Engineer: How does a nanobody grip a surface where long, positively charged side chains lie among hydrophobic ones, spread over helix and strand? That is the problem posed by this site on the RNA-binding protein KhpA from Candidatus Levybacteria.

The target sequence is: MKDKLVTLVKSIVEQEDKVEVEESSEGGVVNLTIKVDPEEIGKVIGKGGKVIKSLRNVMKIAAMKQNIKVFVNLAENPQ

The starting nanobody is: EVQLQESGGGLVQAGGSLRLSCAASGSTFRYLDQGWYRQAPGKQREVVAVILDGGSTNYVDSVKGRFTISRDNAKNTVYLQMNSLKPEDTAVYYCNVEYAGIGQTEEWGKGTLVTVSS

This is the structural model for those sequences.
Amino acid sequence: MKDKLVTLVKSIVEQEDKVEVEESSEGGVVNLTIKVDPEEIGKVIGKGGKVIKSLRNVMKIAAMKQNIKVFVNLAENPQ
Amino acid sequence: EVQLQESGGGLVQAGGSLRLSCAASGSTFRYLDQGWYRQAPGKQREVVAVILDGGSTNYVDSVKGRFTISRDNAKNTVYLQMNSLKPEDTAVYYCNVEYAGIGQTEEWGKGTLVTVSS
Repeated sequence: MKDKLVTLVKSIVEQEDKVEVEESSEGGVVNLTIKVDPEEIGKVIGKGGKVIKSLRNVMKIAAMKQNIKVFVNLAENPQ
Repeated sequence: EVQLQESGGGLVQAGGSLRLSCAASGSTFRYLDQGWYRQAPGKQREVVAVILDGGSTNYVDSVKGRFTISRDNAKNTVYLQMNSLKPEDTAVYYCNVEYAGIGQTEEWGKGTLVTVSS
């Protein structure tokens, strides 16, 4: 799951070397948290949240095939 | 804060049909994904069908062509139409909804038992 999401996010951003995905598991749910260059957070969200929704949809379908429940979150820069 | 109530389970003969309903109450959240899961005795809970925020549906292979997930947004209700039922479909069926707020969260229903006799 983690590597697939890293690949997808790298296809969206220019600063690929700053892409990280943190993975944690709790109670049968895999939580994936996307970290990117703060200047590129808007690219990962997209207009009306369409990009992040598409990422969530792709990961949901992939996880379903493995009977895994996955949540996809974006680490926002608290300022 | 969202509460989910399943209904429509019961005993049915193989080859029969059932329609499960899952009504959501108390919600002001926009739903993202909704789904049906099932757990047979002694087995891990498994995904059955998912309907995504955009309306796309996805099914586990064992139910494709037999089960149909749908929803009625006006009633805050998701359905699972189960046709051509088999004894291996016997399980407790759970409804699940996912939300997009600050982060993803979810709620589960209490489950409804489906028993398919041969």

Analyst: Every structure and binding outcome here comes from prediction, and none from measurement. Numbering runs sequentially along each chain, without an antibody scheme. Each trial is compared with the parent sequence, meaning the best design up to that point.

Engineer: What does T105R, in the binder's CDR3, do?

Analyst: Predicted binding is about the same. A small hydroxyl-bearing side chain becomes long and positive, but neither version has a reliable placement on the target, so there are no contacts to compare. The starting design remains the parent sequence.

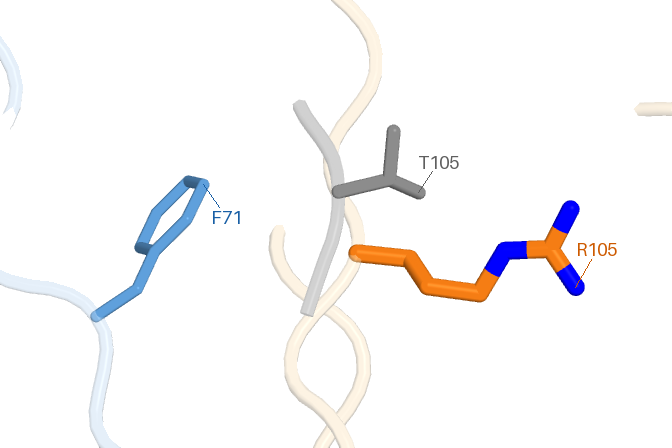
T105R near target F71, with the old side chain in gray, the new one in orange and the target in blue. Throughout, dashed lines are the polar contacts of just the one model drawn; some don't hold up in repeat predictions, and the text doesn't count them.

Engineer: And N96F, at the base of CDR3?

Analyst: It is predicted to impair binding. A polar amide gives way to a bulky aromatic ring, but with the docking uncertain before and after, no particular interaction can be blamed. N96 stays.

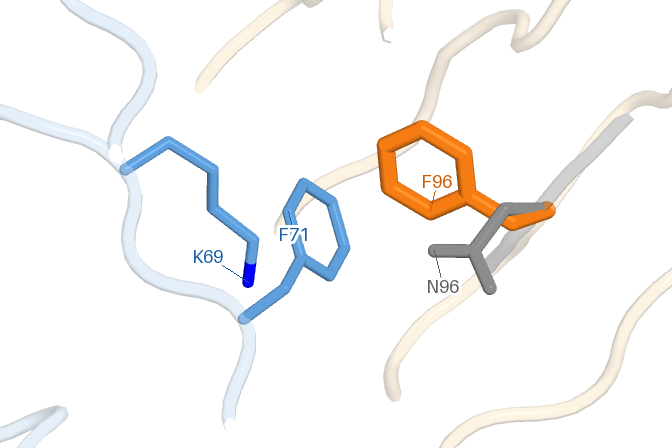
N96F with target K69 and F71, the old binder overlaid on the new pose.

Engineer: What about L52Q in CDR2?

Analyst: That variant is predicted to bind worse and is dropped. Glutamine puts a polar group where leucine offers only hydrocarbon, though neither model is dependable enough to show what it faces.

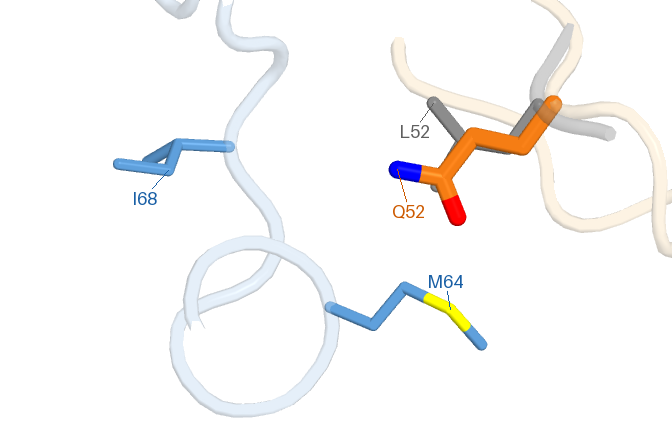
L52Q with target M64 and I68, the old binder overlaid on the new pose.

Engineer: And L52A at the same position?

Analyst: Predicted binding is weaker here too, again without a trustworthy pose. Since both a polar replacement and a small one lose to leucine, its hydrophobic bulk may matter. L52 is retained.

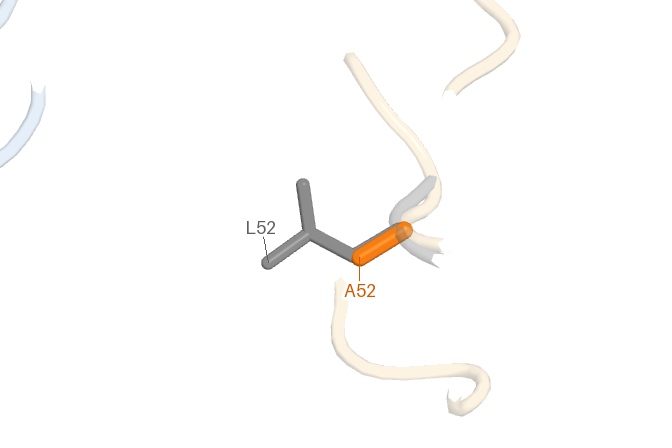
L52A, the old binder overlaid on the new pose, with no target residue near enough to draw.

Engineer: How does V50A, also in CDR2, fare?

Analyst: It is predicted to bind worse, so V50 stays. Alanine removes branched hydrocarbon that could serve the interface or the nanobody's own fold, and the uncertain complexes cannot say which.

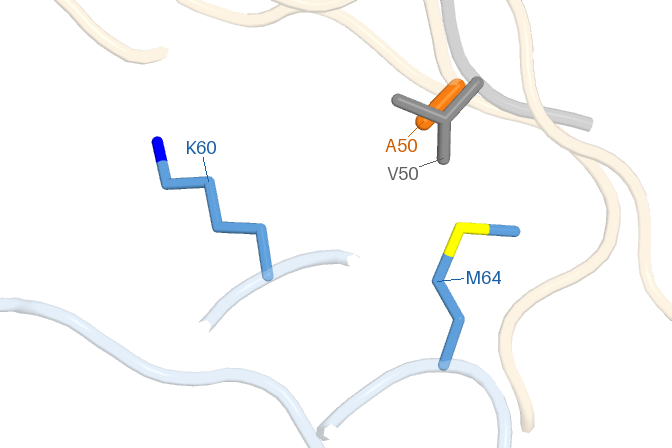
V50A with target K60 and M64.

Engineer: What happens with D53I in that loop?

Analyst: The substitution is predicted to impair binding and is set aside. Giving up a negative charge could be costly against a lysine-rich target, but that is an inference from chemistry alone, since neither version docks convincingly.

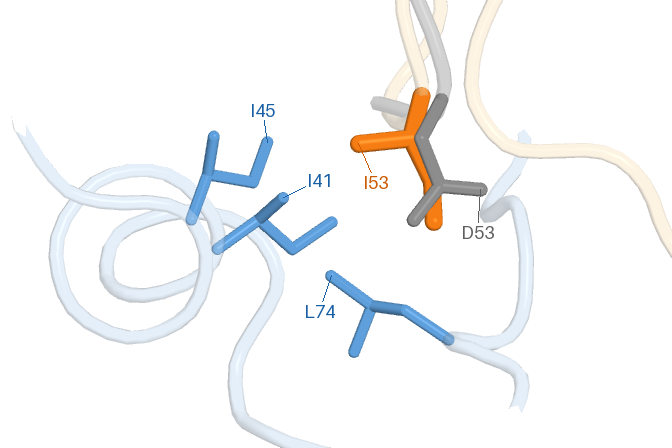
D53I with target I41, I45 and L74, the old binder overlaid on the new pose.

Engineer: Back in CDR3, what does G103T do?

Analyst: It is predicted to improve binding. The glycine version has no settled placement, whereas this one takes up a credible pose with T103 resting against N73 on a target strand. Threonine adds a small packing surface and restricts a backbone that glycine leaves flexible, and either effect could help the loop settle. G103T joins the parent sequence.

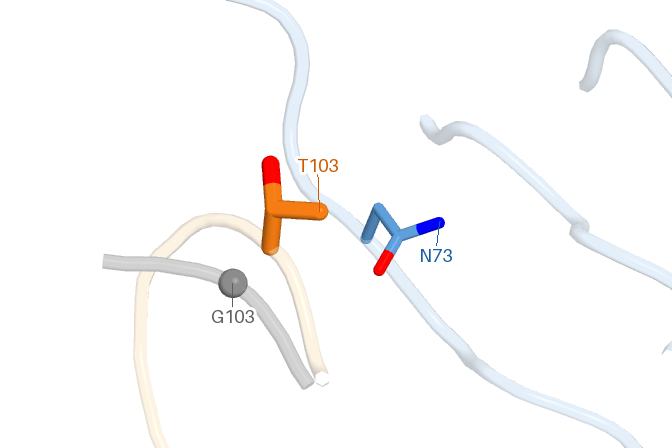
G103T with target N73.

Engineer: And E106V, further along CDR3?

Analyst: Predicted binding is far weaker. In the parent sequence, E106 lies against target K69 and F71 and forms a salt bridge with K69. With valine, the complex no longer has a reliable pose. Valine is shorter and uncharged, which suggests that the glutamate's reach and charge help anchor the loop. E106 stays.

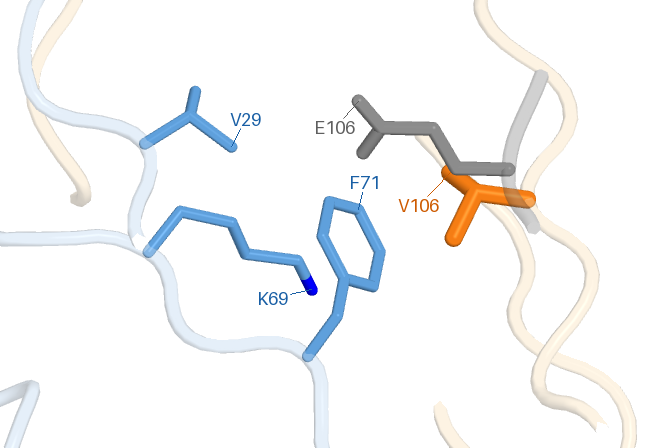
E106V with target V29, K69 and F71.

Engineer: What about T105I next door?

Analyst: It is predicted to bind worse. Threonine and isoleucine both only graze target F71, but packing disappears elsewhere: binder D53 against target K53, binder E98 against target K69, and binder T103 against target N73. The cost therefore seems indirect, perhaps a shift in how the nanobody sits. The substitution is not kept.

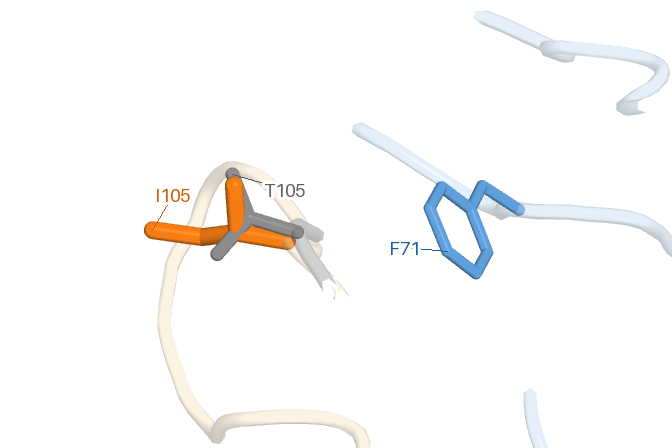
T105I with target F71.

Engineer: How does I102R, in the middle of CDR3, turn out?

Analyst: Predicted binding is stronger. I102 packs against target L74 and makes a backbone-to-backbone hydrogen bond with it. R102 keeps the bond and loses the packing, so the contacts do not explain the gain. Arginine may suit a partly exposed position, or the charge of nearby target E76, though no salt bridge is modelled. I102R is carried forward alongside G103T.

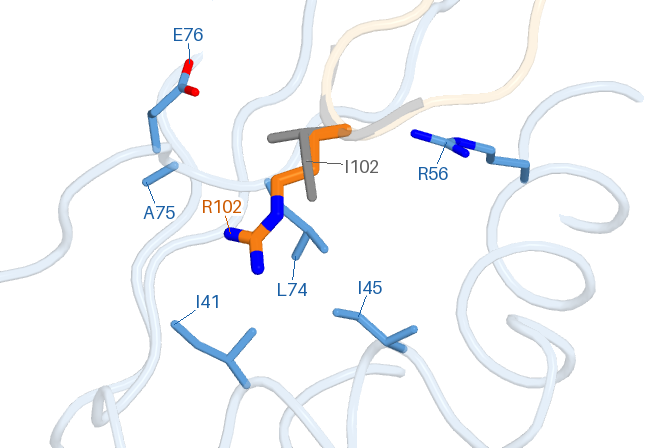
I102R with target I41, I45, R56, L74, A75 and E76.

Engineer: And G101R, one residue earlier?

Analyst: It is predicted to impair binding. The backbone of G101 hydrogen bonds to target R56, while R101 finds no lasting partner, and binder Q104 also stops packing against R56. Elsewhere, binder L52 gains contact with target I61 and the backbone of binder D53 bonds to target N57, but binder R30 comes close to the like-charged target K53. The interface appears to rearrange unfavorably, so G101 stays.

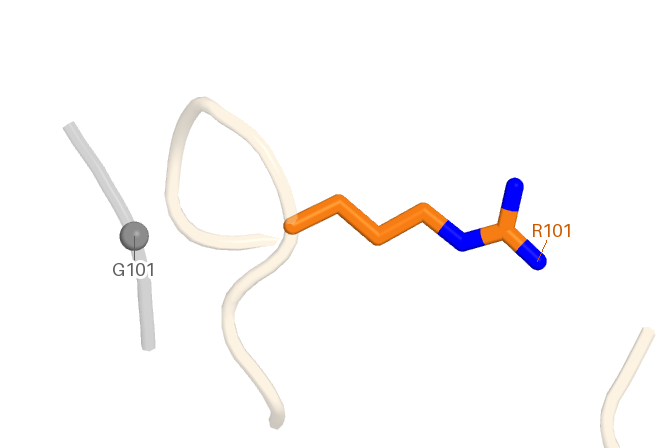
G101R, the old binder overlaid on the new pose, with no target residue near enough to draw.

Engineer: What does D33Q do in CDR1?

Analyst: That variant is predicted to bind worse. D33 both touches K60 on the target helix and forms a salt bridge with it. Glutamine still touches the lysine but cannot pair with its charge, and binder N58 loses its packing against target I61. The negative charge is probably what counts here, and D33 is retained.

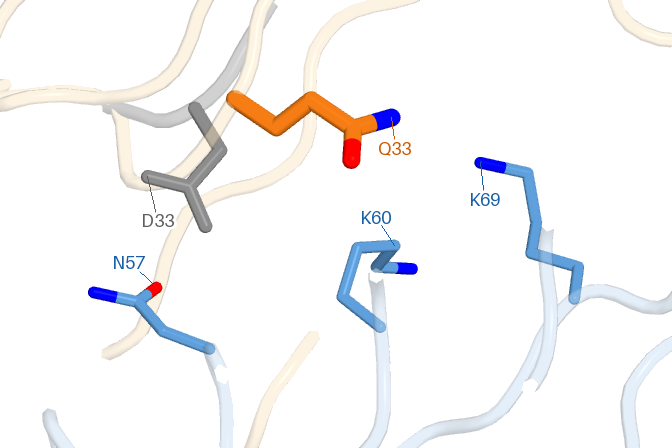
D33Q with target N57, K60 and K69.

Engineer: Returning to CDR2, what about L52H?

Analyst: It is predicted to bind far worse. L52 now has a defined place against target N57 and K60, and with histidine the docking becomes unreliable. Lysine has a hydrocarbon stem beneath its charged tip, which leucine plausibly fits better than a flat, polar ring does. L52 stays.

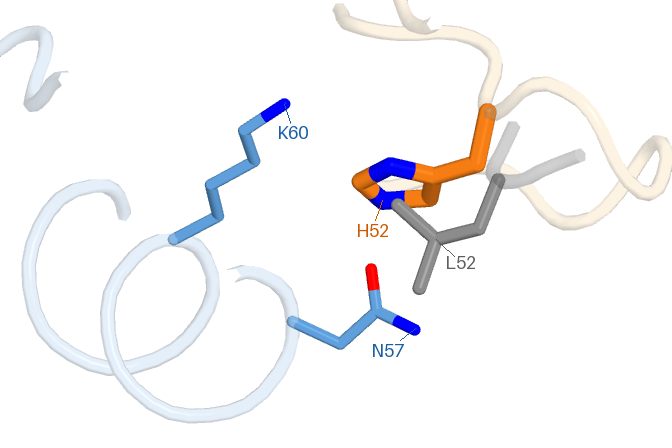
L52H with target N57 and K60.

Engineer: And G101W in CDR3?

Analyst: Predicted binding is weaker. Tryptophan preserves the backbone hydrogen bond to target R56, so the contacts leave the loss unexplained. As arginine also loses here, the loop may need glycine's small size or backbone freedom. The parent sequence is unchanged.

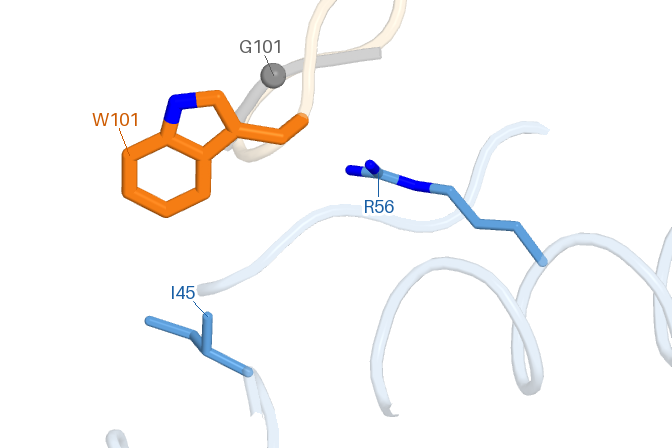
G101W with target I45 and R56.

Engineer: What comes of N96G, at the start of that loop?

Analyst: It is predicted to impair binding severely. N96 hydrogen bonds to target K69, and without its side chain no dependable pose remains. Together with the earlier phenylalanine result, this suggests that the position needs a compact polar group able to meet the lysine. N96 is kept.

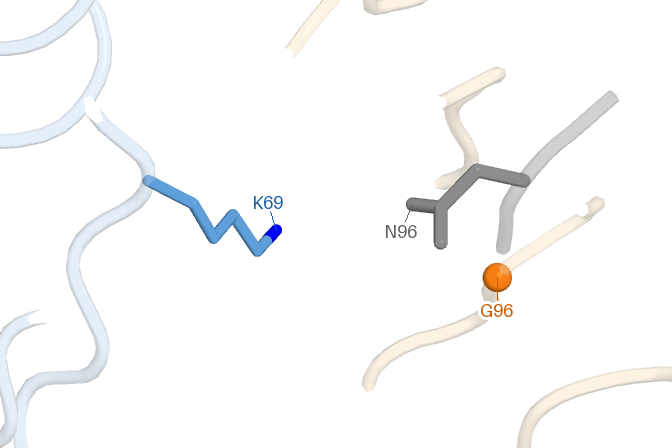
N96G with target K69.

Engineer: How about L52N in CDR2?

Analyst: Predicted binding is much weaker. Leucine's packing against target N57 and K60 gives way to a complex with no clear placement. Asparagine is branched like leucine but polar, so shape alone seems insufficient. The glutamine, alanine and histidine results also fit a need for a sizeable aliphatic side chain, and leucine remains.

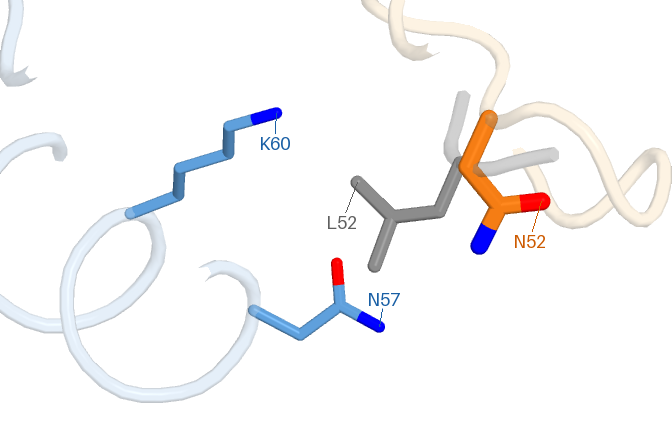
L52N with target N57 and K60.

Engineer: What does T105R do in the current CDR3?

Analyst: This time it is predicted to improve binding, and it enters the parent sequence. Arginine, like threonine, only brushes target F71, so direct contacts do not account for the gain. Given the loss with isoleucine, a polar side chain may suit this edge of the interface. The same substitution makes no clear difference in the starting design, so its value apparently depends on G103T, I102R or both.

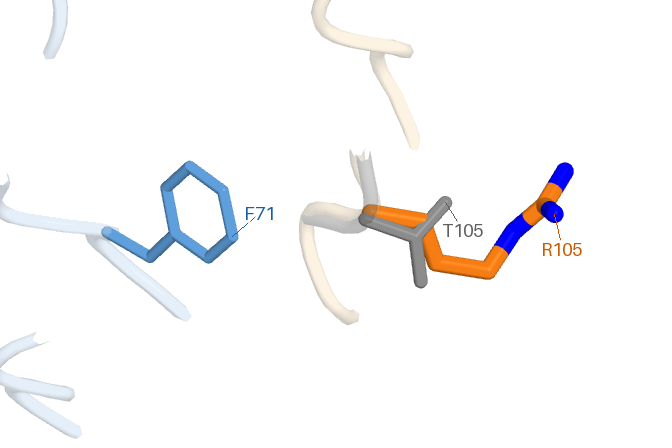
T105R with target F71.

Engineer: And S56G in CDR2?

Analyst: Predicted binding is essentially unchanged. Neither serine nor glycine makes a persistent contact with the target, which fits a position outside the interface. S56 stays.

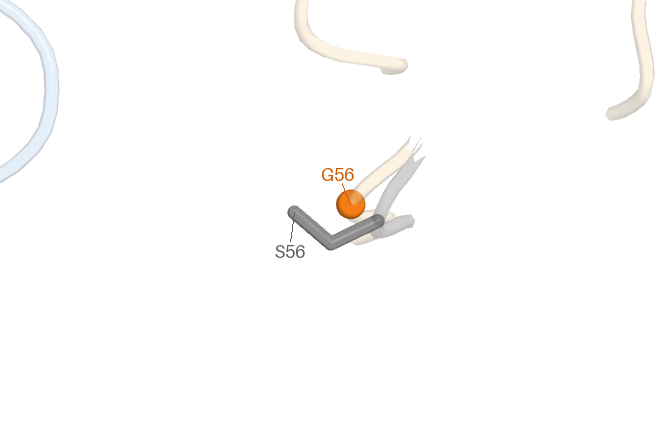
S56G, with no target residue near enough to draw.

Engineer: Which design comes out best overall?

Analyst: The one carrying I102R+G103T+T105R. It is predicted to bind far better than the starting nanobody, with moderate confidence in the modelled interface.

Its sequence is: EVQLQESGGGLVQAGGSLRLSCAASGSTFRYLDQGWYRQAPGKQREVVAVILDGGSTNYVDSVKGRFTISRDNAKNTVYLQMNSLKPEDTAVYYCNVEYAGRTQREEWGKGTLVTVSS

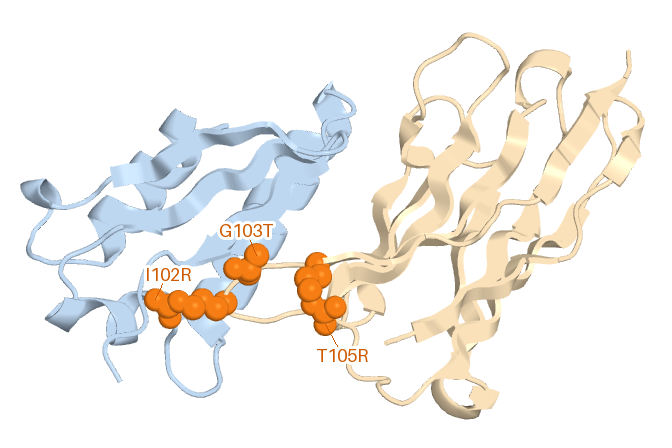
The whole final complex, with the target in pale blue, the binder in pale orange and the side chains of I102R+G103T+T105R as orange spheres.

Engineer: So what does this target want from a binder?

Analyst: The predictions favor acidic and polar partners for its lysines. Binder D33 pairs with target K60, binder D53 with target K53, and binder E106 with target K69, while binder E98 bridges to both K60 and K69. Target K69 also hydrogen bonds with binder N96 and Y37 and lies against binder W108.

Along the helix, they favor aliphatic packing, with binder L52 against target N57 and K60, and binder V47 and V50 against target M64. Binder N58 adds contact with target I61 and M64, and the backbones of binder R45 and V47 bond to N67 in the adjoining target loop.

Along the strand, they favor a closely fitted CDR3. That means glycine at 101, whose backbone reaches R56 on the target helix, a backbone bond from 102 to target L74, and threonine at 103 against target N73. Binder Q104 hydrogen bonds to target R56, V72 and N73 and packs against F71. Its role, like those of E98, N58 and the framework residues, rests on the modelled structure alone, since no trial changes them.

Arginine is favored at binder positions 102 and 105, at least with T103 present, although neither forms a salt bridge with the target. The predictions argue against neutralizing the binder's D33, D53 or E106, shrinking V50, making L52 small or polar, replacing N96 with glycine or phenylalanine, adding bulk at G101, or placing isoleucine at 105.